Substitutions in a nanobody against a DUF4258 protein

The target is a DUF4258 domain-containing protein from Micromonosporaceae.

Target sequence: MARRSVWVAVLNISWRTAEKISHRHQLTADEVRDAVVCVAGLTYAWDVDVERGERAIVQVHLRGRPALVVLYPTDDPIGDIWNLGSAYFTDT

Starting nanobody, numbered sequentially along the chain: EVQLVESGGGLVQPGRSLTLSCAASGFTFDVARLGWYRQAPGKQRELVAAIYSDYTYVADSVKGRFTISRDNAKNSIYLQMNSLRPEDTALYYCRALTRYSWERYWGQGTQVTVSS

In silico complex, binder last:
Amino acid sequence: MARRSVWVAVLNISWRTAEKISHRHQLTADEVRDAVVCVAGLTYAWDVDVERGERAIVQVHLRGRPALVVLYPTDDPIGDIWNLGSAYFTDT
Amino acid sequence: EVQLVESGGGLVQPGRSLTLSCAASGFTFDVARLGWYRQAPGKQRELVAAIYSDYTYVADSVKGRFTISRDNAKNSIYLQMNSLRPEDTALYYCRALTRYSWERYWGQGTQVTVSS
Repeated sequence: MARRSVWVAVLNISWRTAEKISHRHQLTADEVRDAVVCVAGLTYAWDVDVERGERAIVQVHLRGRPALVVLYPTDDPIGDIWNLGSAYFTDT
Repeated sequence: EVQLVESGGGLVQPGRSLTLSCAASGFTFDVARLGWYRQAPGKQRELVAAIYSDYTYVADSVKGRFTISRDNAKNSIYLQMNSLRPEDTALYYCRALTRYSWERYWGQGTQVTVSS
């Protein structure tokens, strides 16, 4: 099944999400943006959240460590604007 | 085969205007999401403007100066660029996201150079 490929021109990060990733995961909004915005060839998988619908789970490295960035598509007119759901390290 | 062909670029003086055109084929045009990106030398591509039906987006950096429009009869979108500045110098790309297959396409670009 064809799904929207992930290209991020704009990453919206709400204040609440920025506080969550800072407090729980020790990540800043800026480093998350740097990892995904206008980056070609992102590695990702599509997933479905029961309440919020389709999302892309992007595999990145932050500060040299493996991490996941959760992106929700927006209804923007070009399909390149995303909302950050979360970001977290995967290496314990 | 999907094709996006940009035209209308050139060398212009600061303060002048240009209209870019993008002719599209190979997909259902009137329900696609379309827009313009630009890339200056040594910089990342940035989204400039987008249109879907009558809904538009224009980046803050060009708001009030650039206007996007579409003509479904000609399968084309346009970027009207007014009050051009040297920092608008870039390769301008047409971009499409198809409605049903969710595929993204780029044109080859048209160069806009704003210099005195």

Every structure and every gain, loss or tie described here is computed rather than measured.

1. Problem: What does Y55I/Y57V, in CDR2, do to the starting design? Solution: The variant ranks lower, so the start remains the reference. Both binder tyrosines rest against target Pro77, and Tyr57 also meets target Ile81. The variant cannot be placed reliably; smaller branched side chains may cover this nonpolar patch less well.

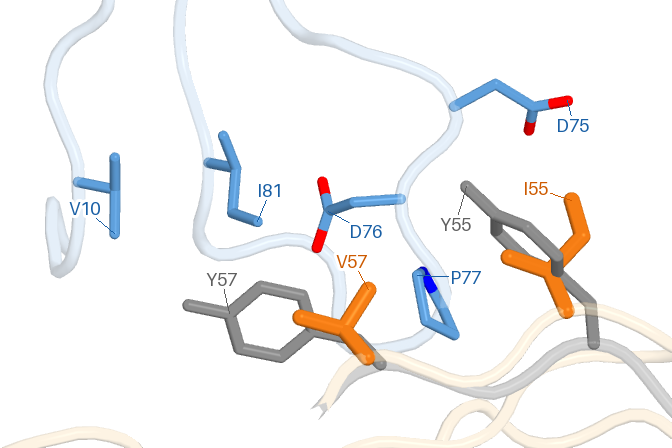
Y55I/Y57V overlaid on the reference pose near target Pro77 and Ile81, with old side chains gray, new ones orange and target residues blue. The close-ups each come from a single predicted structure, whose polar contacts are dashed; the text follows the consensus of the predictions, so the two can differ.

2. Problem: How does A50L/L97V, spanning CDR2 and CDR3, fare? Solution: Predicted binding improves, and this becomes the reference. Binder Ala50 touches target Pro77 and Ile78, whereas Leu50 touches only Ile78; Val97 loses Leu97's marginal contacts. The pose shifts, and framework Gln44 gains a hydrogen bond to the backbone of target Val37. Neither substitution can be credited alone.

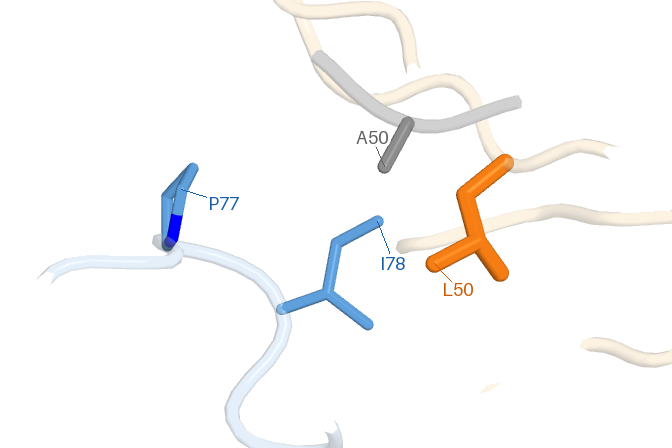
A50L beside target Pro77 and Ile78.

3. Problem: What follows from Y55R/R95M? Solution: It ranks lower. In the reference, binder Tyr55 lies against target Pro77 and Ile78, and CDR3 Arg95 forms a salt bridge with target Asp80. The variant gives up both the ring and the bridging charge, but without a dependable pose the cause is unclear.

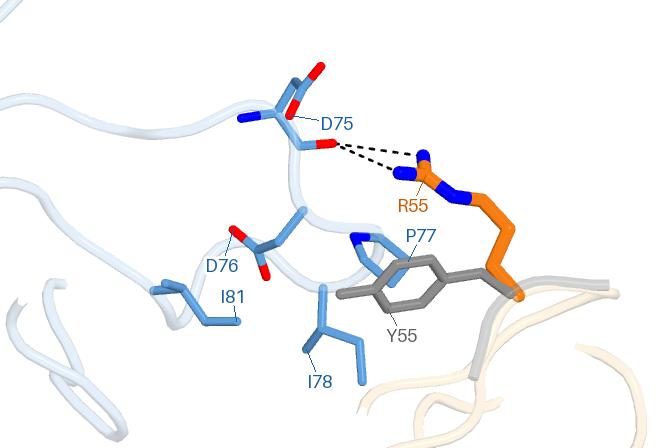
Y55R near target Asp76, Pro77 and Ile78.

4. Problem: Where does Y55N/W102F rank? Solution: Far lower. It shrinks two binder side chains that meet target Ile78, including CDR3 Trp102, which also reaches target Arg4 and Gly79. Losing surface at both sites together may be costly, though the new arrangement is uncertain.

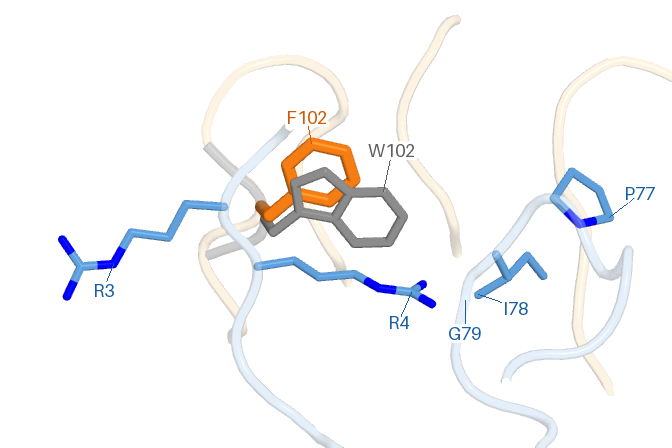
W102F overlaid on the reference pose near target Arg4, Ile78 and Gly79.

5. Problem: What is the effect of T56I/W102R? Solution: Predicted binding is greatly reduced. Binder Thr56, in CDR2, has no stable target contact, so suspicion falls on replacing Trp102 with a positive charge near target Arg4. Repulsion is only an inference, since the substitutions come together and yield no trustworthy pose.

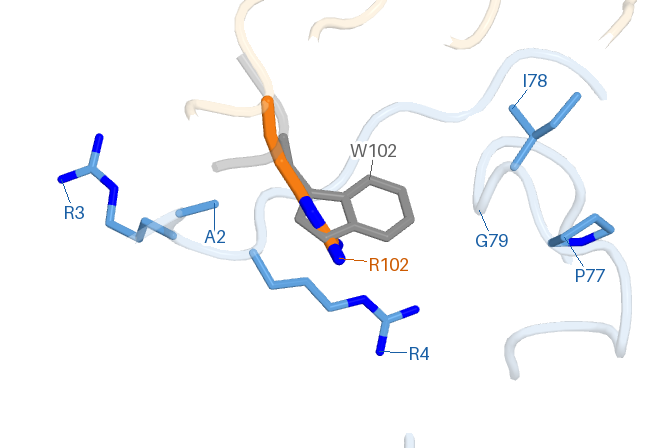
W102R near target Arg3, Arg4 and Ile78.

6. Problem: How does Y55W compare with the reference? Solution: It ranks higher and is carried forward. Binder Trp55 keeps the tyrosine's contacts with target Pro77 and Ile78 and adds Asp76 and Ile81. In this setting, the broader ring probably covers more of the target loop.

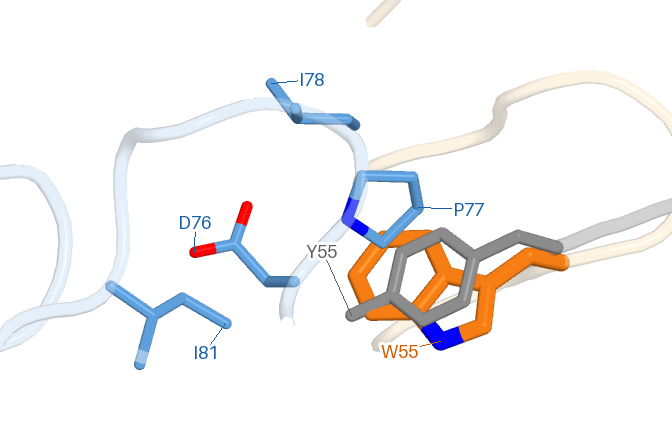
Y55W among target Asp76, Pro77, Ile78 and Ile81.

7. Problem: What happens with R95G? Solution: Predicted binding is essentially unchanged, and the reference stays. Binder Arg95's salt bridge to target Asp80 disappears, as does a hydrogen bond from binder Arg104 to target Ser5. The bridge seems dispensable, perhaps because Arg104 also pairs with Asp80.

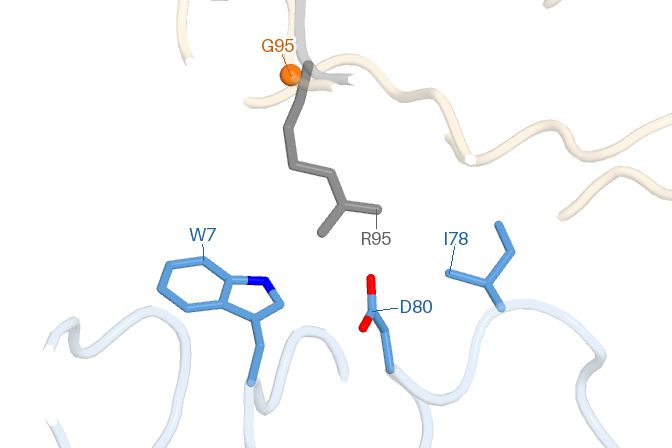
R95G near target Trp7, Ile78 and Asp80.

8. Problem: What does W102Y do? Solution: It ranks about level and is not kept. Binder Tyr102 still lies against target Arg4 but loses Ile78 and Gly79. An aromatic ring beside that arginine may supply most of what this position contributes.

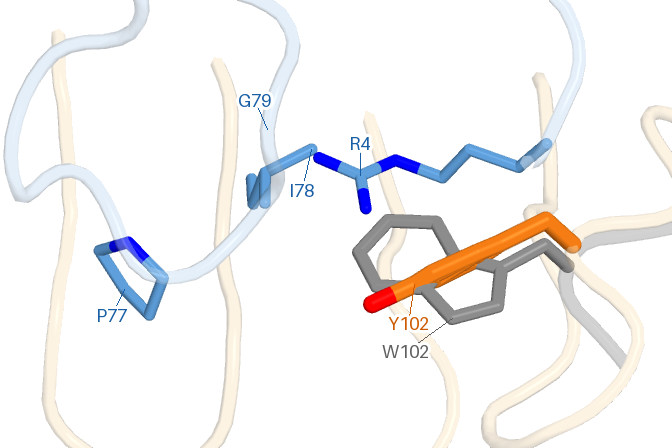
W102Y near target Arg4, Ile78 and Gly79.

9. Problem: How does L50F fare? Solution: The variant ranks far lower. Binder Leu50 sits against target Ile78, and no reliable pose emerges with phenylalanine. Both are hydrophobic, so the likely difficulty is fitting a larger, rigid ring into limited space.

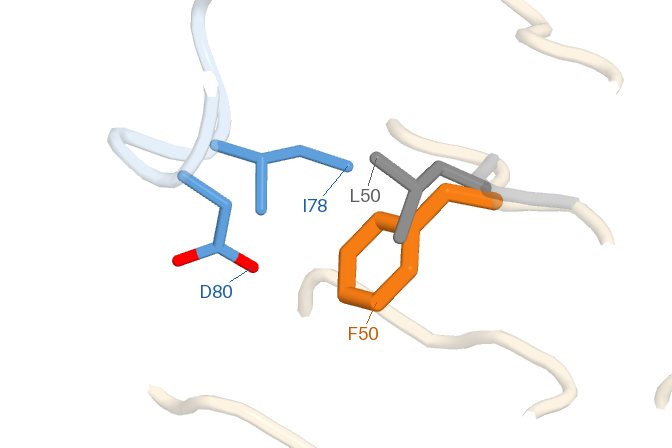
L50F overlaid on the reference pose beside target Ile78 and Asp80.

10. Problem: What comes of W55R/R95N? Solution: Predicted binding is sharply reduced. The binder loses the ring covering target Asp76, Pro77, Ile78 and Ile81, plus the arginine paired with Asp80, and its placement becomes uncertain. Since R95G is neutral, W55R is the likelier cause, though it is not isolated.

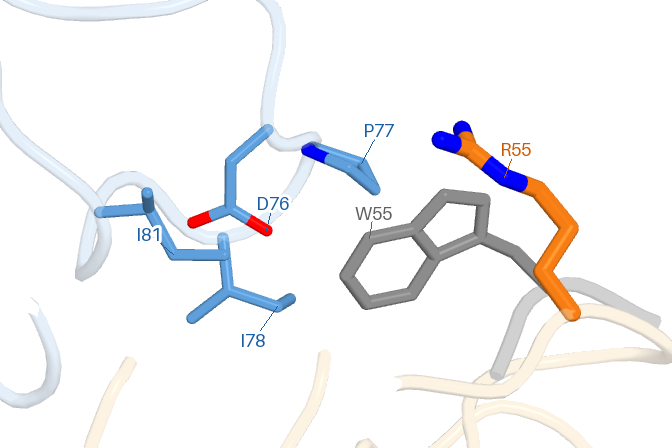
W55R near target Asp76, Pro77, Ile78 and Ile81.

11. Problem: Where does W55M stand? Solution: It ranks far below the reference. Binder Met55 retains target Pro77 but loses Asp76, Ile78 and Ile81. In this version of CDR2, a flexible hydrophobic chain apparently cannot replace the broad, flat ring.

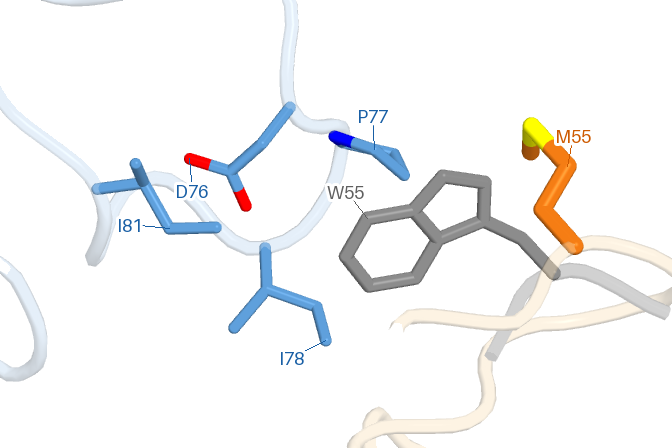
W55M beside target Asp76, Pro77, Ile78 and Ile81.

12. Problem: What does the CDR2 pair L50A/Y52R do? Solution: Predicted binding improves, making this the reference. The restored binder Ala50 still meets target Ile78, while Arg52 keeps the tyrosine's contact with target Pro77 but not Ile78. Framework Tyr37 regains a hydrogen bond to target Asp80, though it loses packing against Trp7 and Cys38. The loop may settle more comfortably, but the two contributions cannot be separated.

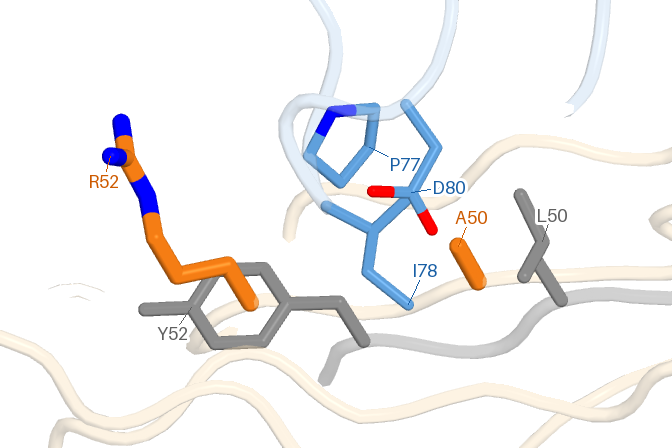
L50A/Y52R near target Pro77, Ile78 and Asp80.

13. Problem: How does L34F/V97Y, in CDR1 and CDR3, compare? Solution: It ranks much lower. In the reference, binder Val97 now rests against target Ile78, which binder Leu34 only grazes. Added rings may crowd this area, although the variant has no dependable pose to show it.

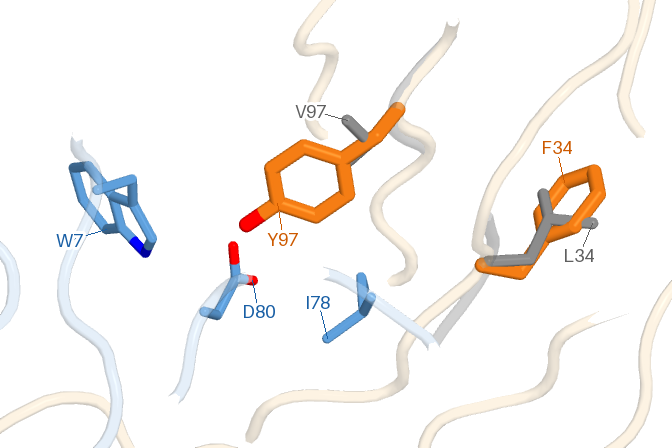
L34F/V97Y overlaid on the reference pose near target Trp7, Ile78 and Asp80.

14. Problem: What is the effect of R33G in CDR1? Solution: Predicted binding is reduced. Binder Arg33 lies along target Pro77 and Ile78, which glycine hardly reaches. New contacts elsewhere, including a salt bridge from binder Arg95 to target Asp80, do not compensate. Arginine's long chain probably serves as packing surface here.

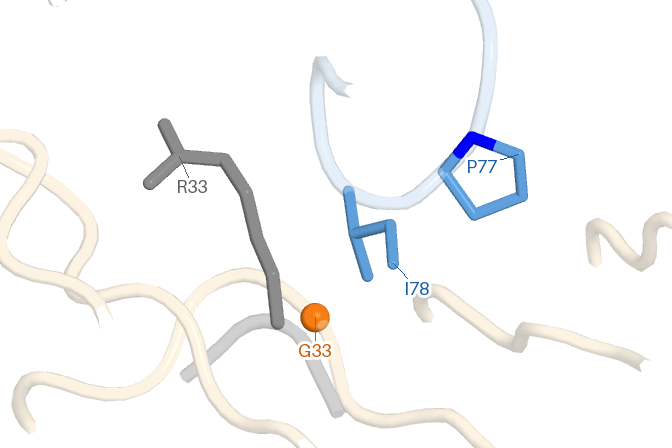
R33G beside target Pro77 and Ile78.

15. Problem: What does V97F do by itself? Solution: It ranks far lower. Binder Val97's contact with target Ile78 gives way to an uncertain pose. With Leu34 untouched and no hydroxyl added, the ring's bulk is a plausible cause.

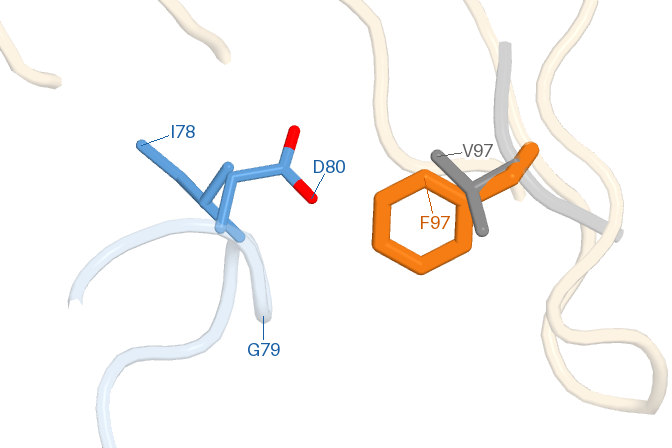
V97F near target Ile78, Gly79 and Asp80.

16. Problem: How does V97W fare? Solution: Predicted binding is again greatly reduced. Tryptophan replaces the compact valine beside target Ile78, and the binder cannot be placed convincingly. All three aromatic substitutions suggest that position 97 has little spare room.

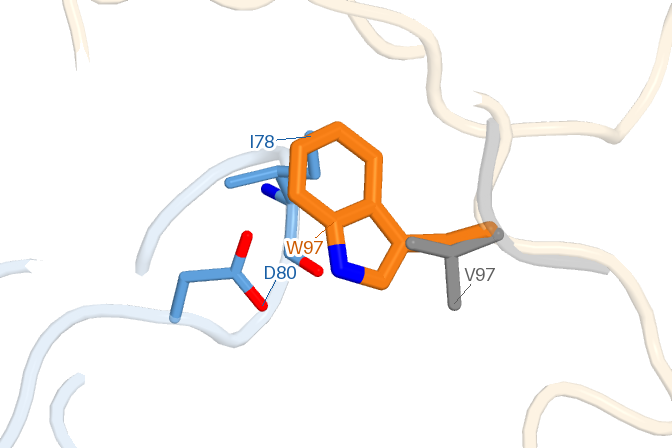
V97W overlaid on the reference pose beside target Ile78 and Asp80.

17. Problem: Where does W55Y/R95A rank? Solution: About level, so the reference holds. Binder Tyr55 keeps Trp55's contacts with target Asp75, Asp76 and Pro77 and adds a hydrogen bond to the Asp75 backbone, while binder Arg52 gains a salt bridge to that aspartate. Ala95 loses Arg95's packing against target Trp7 and only brushes Ile78. Gains and losses may cancel.

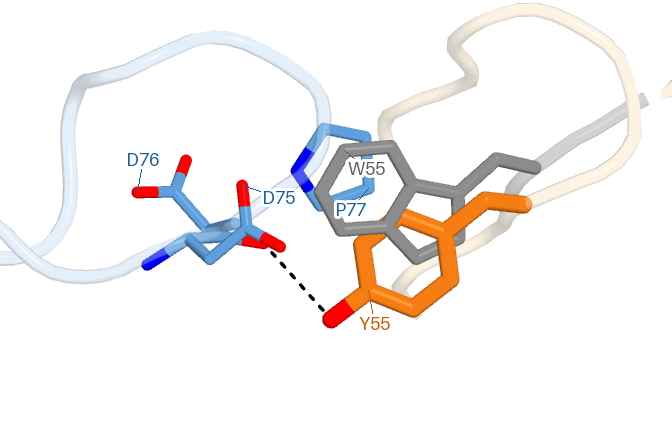
W55Y beside target Asp75, Asp76 and Pro77.

18. Problem: What happens with W55N/R95A? Solution: Predicted binding is about unchanged, and the variant is not adopted. Binder Asn55 keeps only target Pro77, and Ala95 again scarcely reaches target Ile78. The contacts do not explain why this is tolerated when W55M is not; the intervening L50A/Y52R may lessen reliance on position 55.

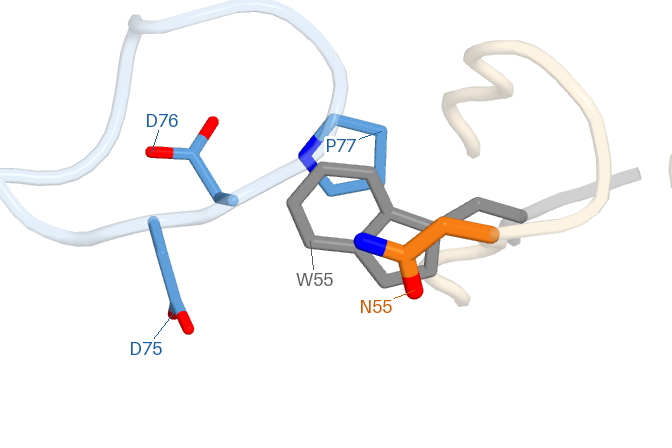
W55N beside target Asp75, Asp76 and Pro77.

The best design is variant 12, which differs from the start by Y52R/W55 in CDR2, where tryptophan replaces Tyr55, and by L97V in CDR3. It ranks far higher than the start, and its interface is predicted with moderate confidence.

Final sequence: EVQLVESGGGLVQPGRSLTLSCAASGFTFDVARLGWYRQAPGKQRELVAAIRSDWTYVADSVKGRFTISRDNAKNSIYLQMNSLRPEDTALYYCRAVTRYSWERYWGQGTQVTVSS

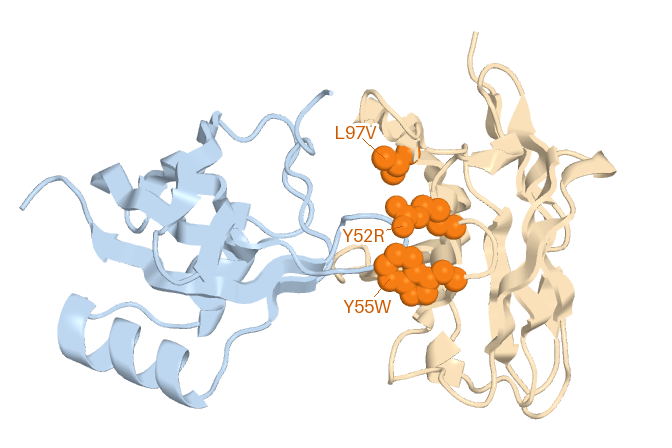
The final complex, with the target pale blue, the binder pale orange and side chains that differ from the start as orange spheres.

The predictions favor a binder that surrounds target Pro77 and Ile78 without crowding them. That means a long side chain at binder position 33, compact ones such as Ala50 and Val97, and Arg52 and Tyr57 against the proline, though the last two are never varied alone. Tryptophan is the best-supported choice at 55, but its advantage depends on context. Position 102 accepts tryptophan or tyrosine against target Arg4, and Arg95 is replaceable.

Binder Tyr37, Gln44, Leu47, Arg104 and Trp106, all untested, complete the modelled interface, largely around target Ser5, Trp7, Ala9, Val37 and Asp80. The predictions disfavor aromatic rings at binder positions 50 and 97, glycine at 33, methionine at 55 and, on the evidence of paired substitutions only, arginine at 55 or 102.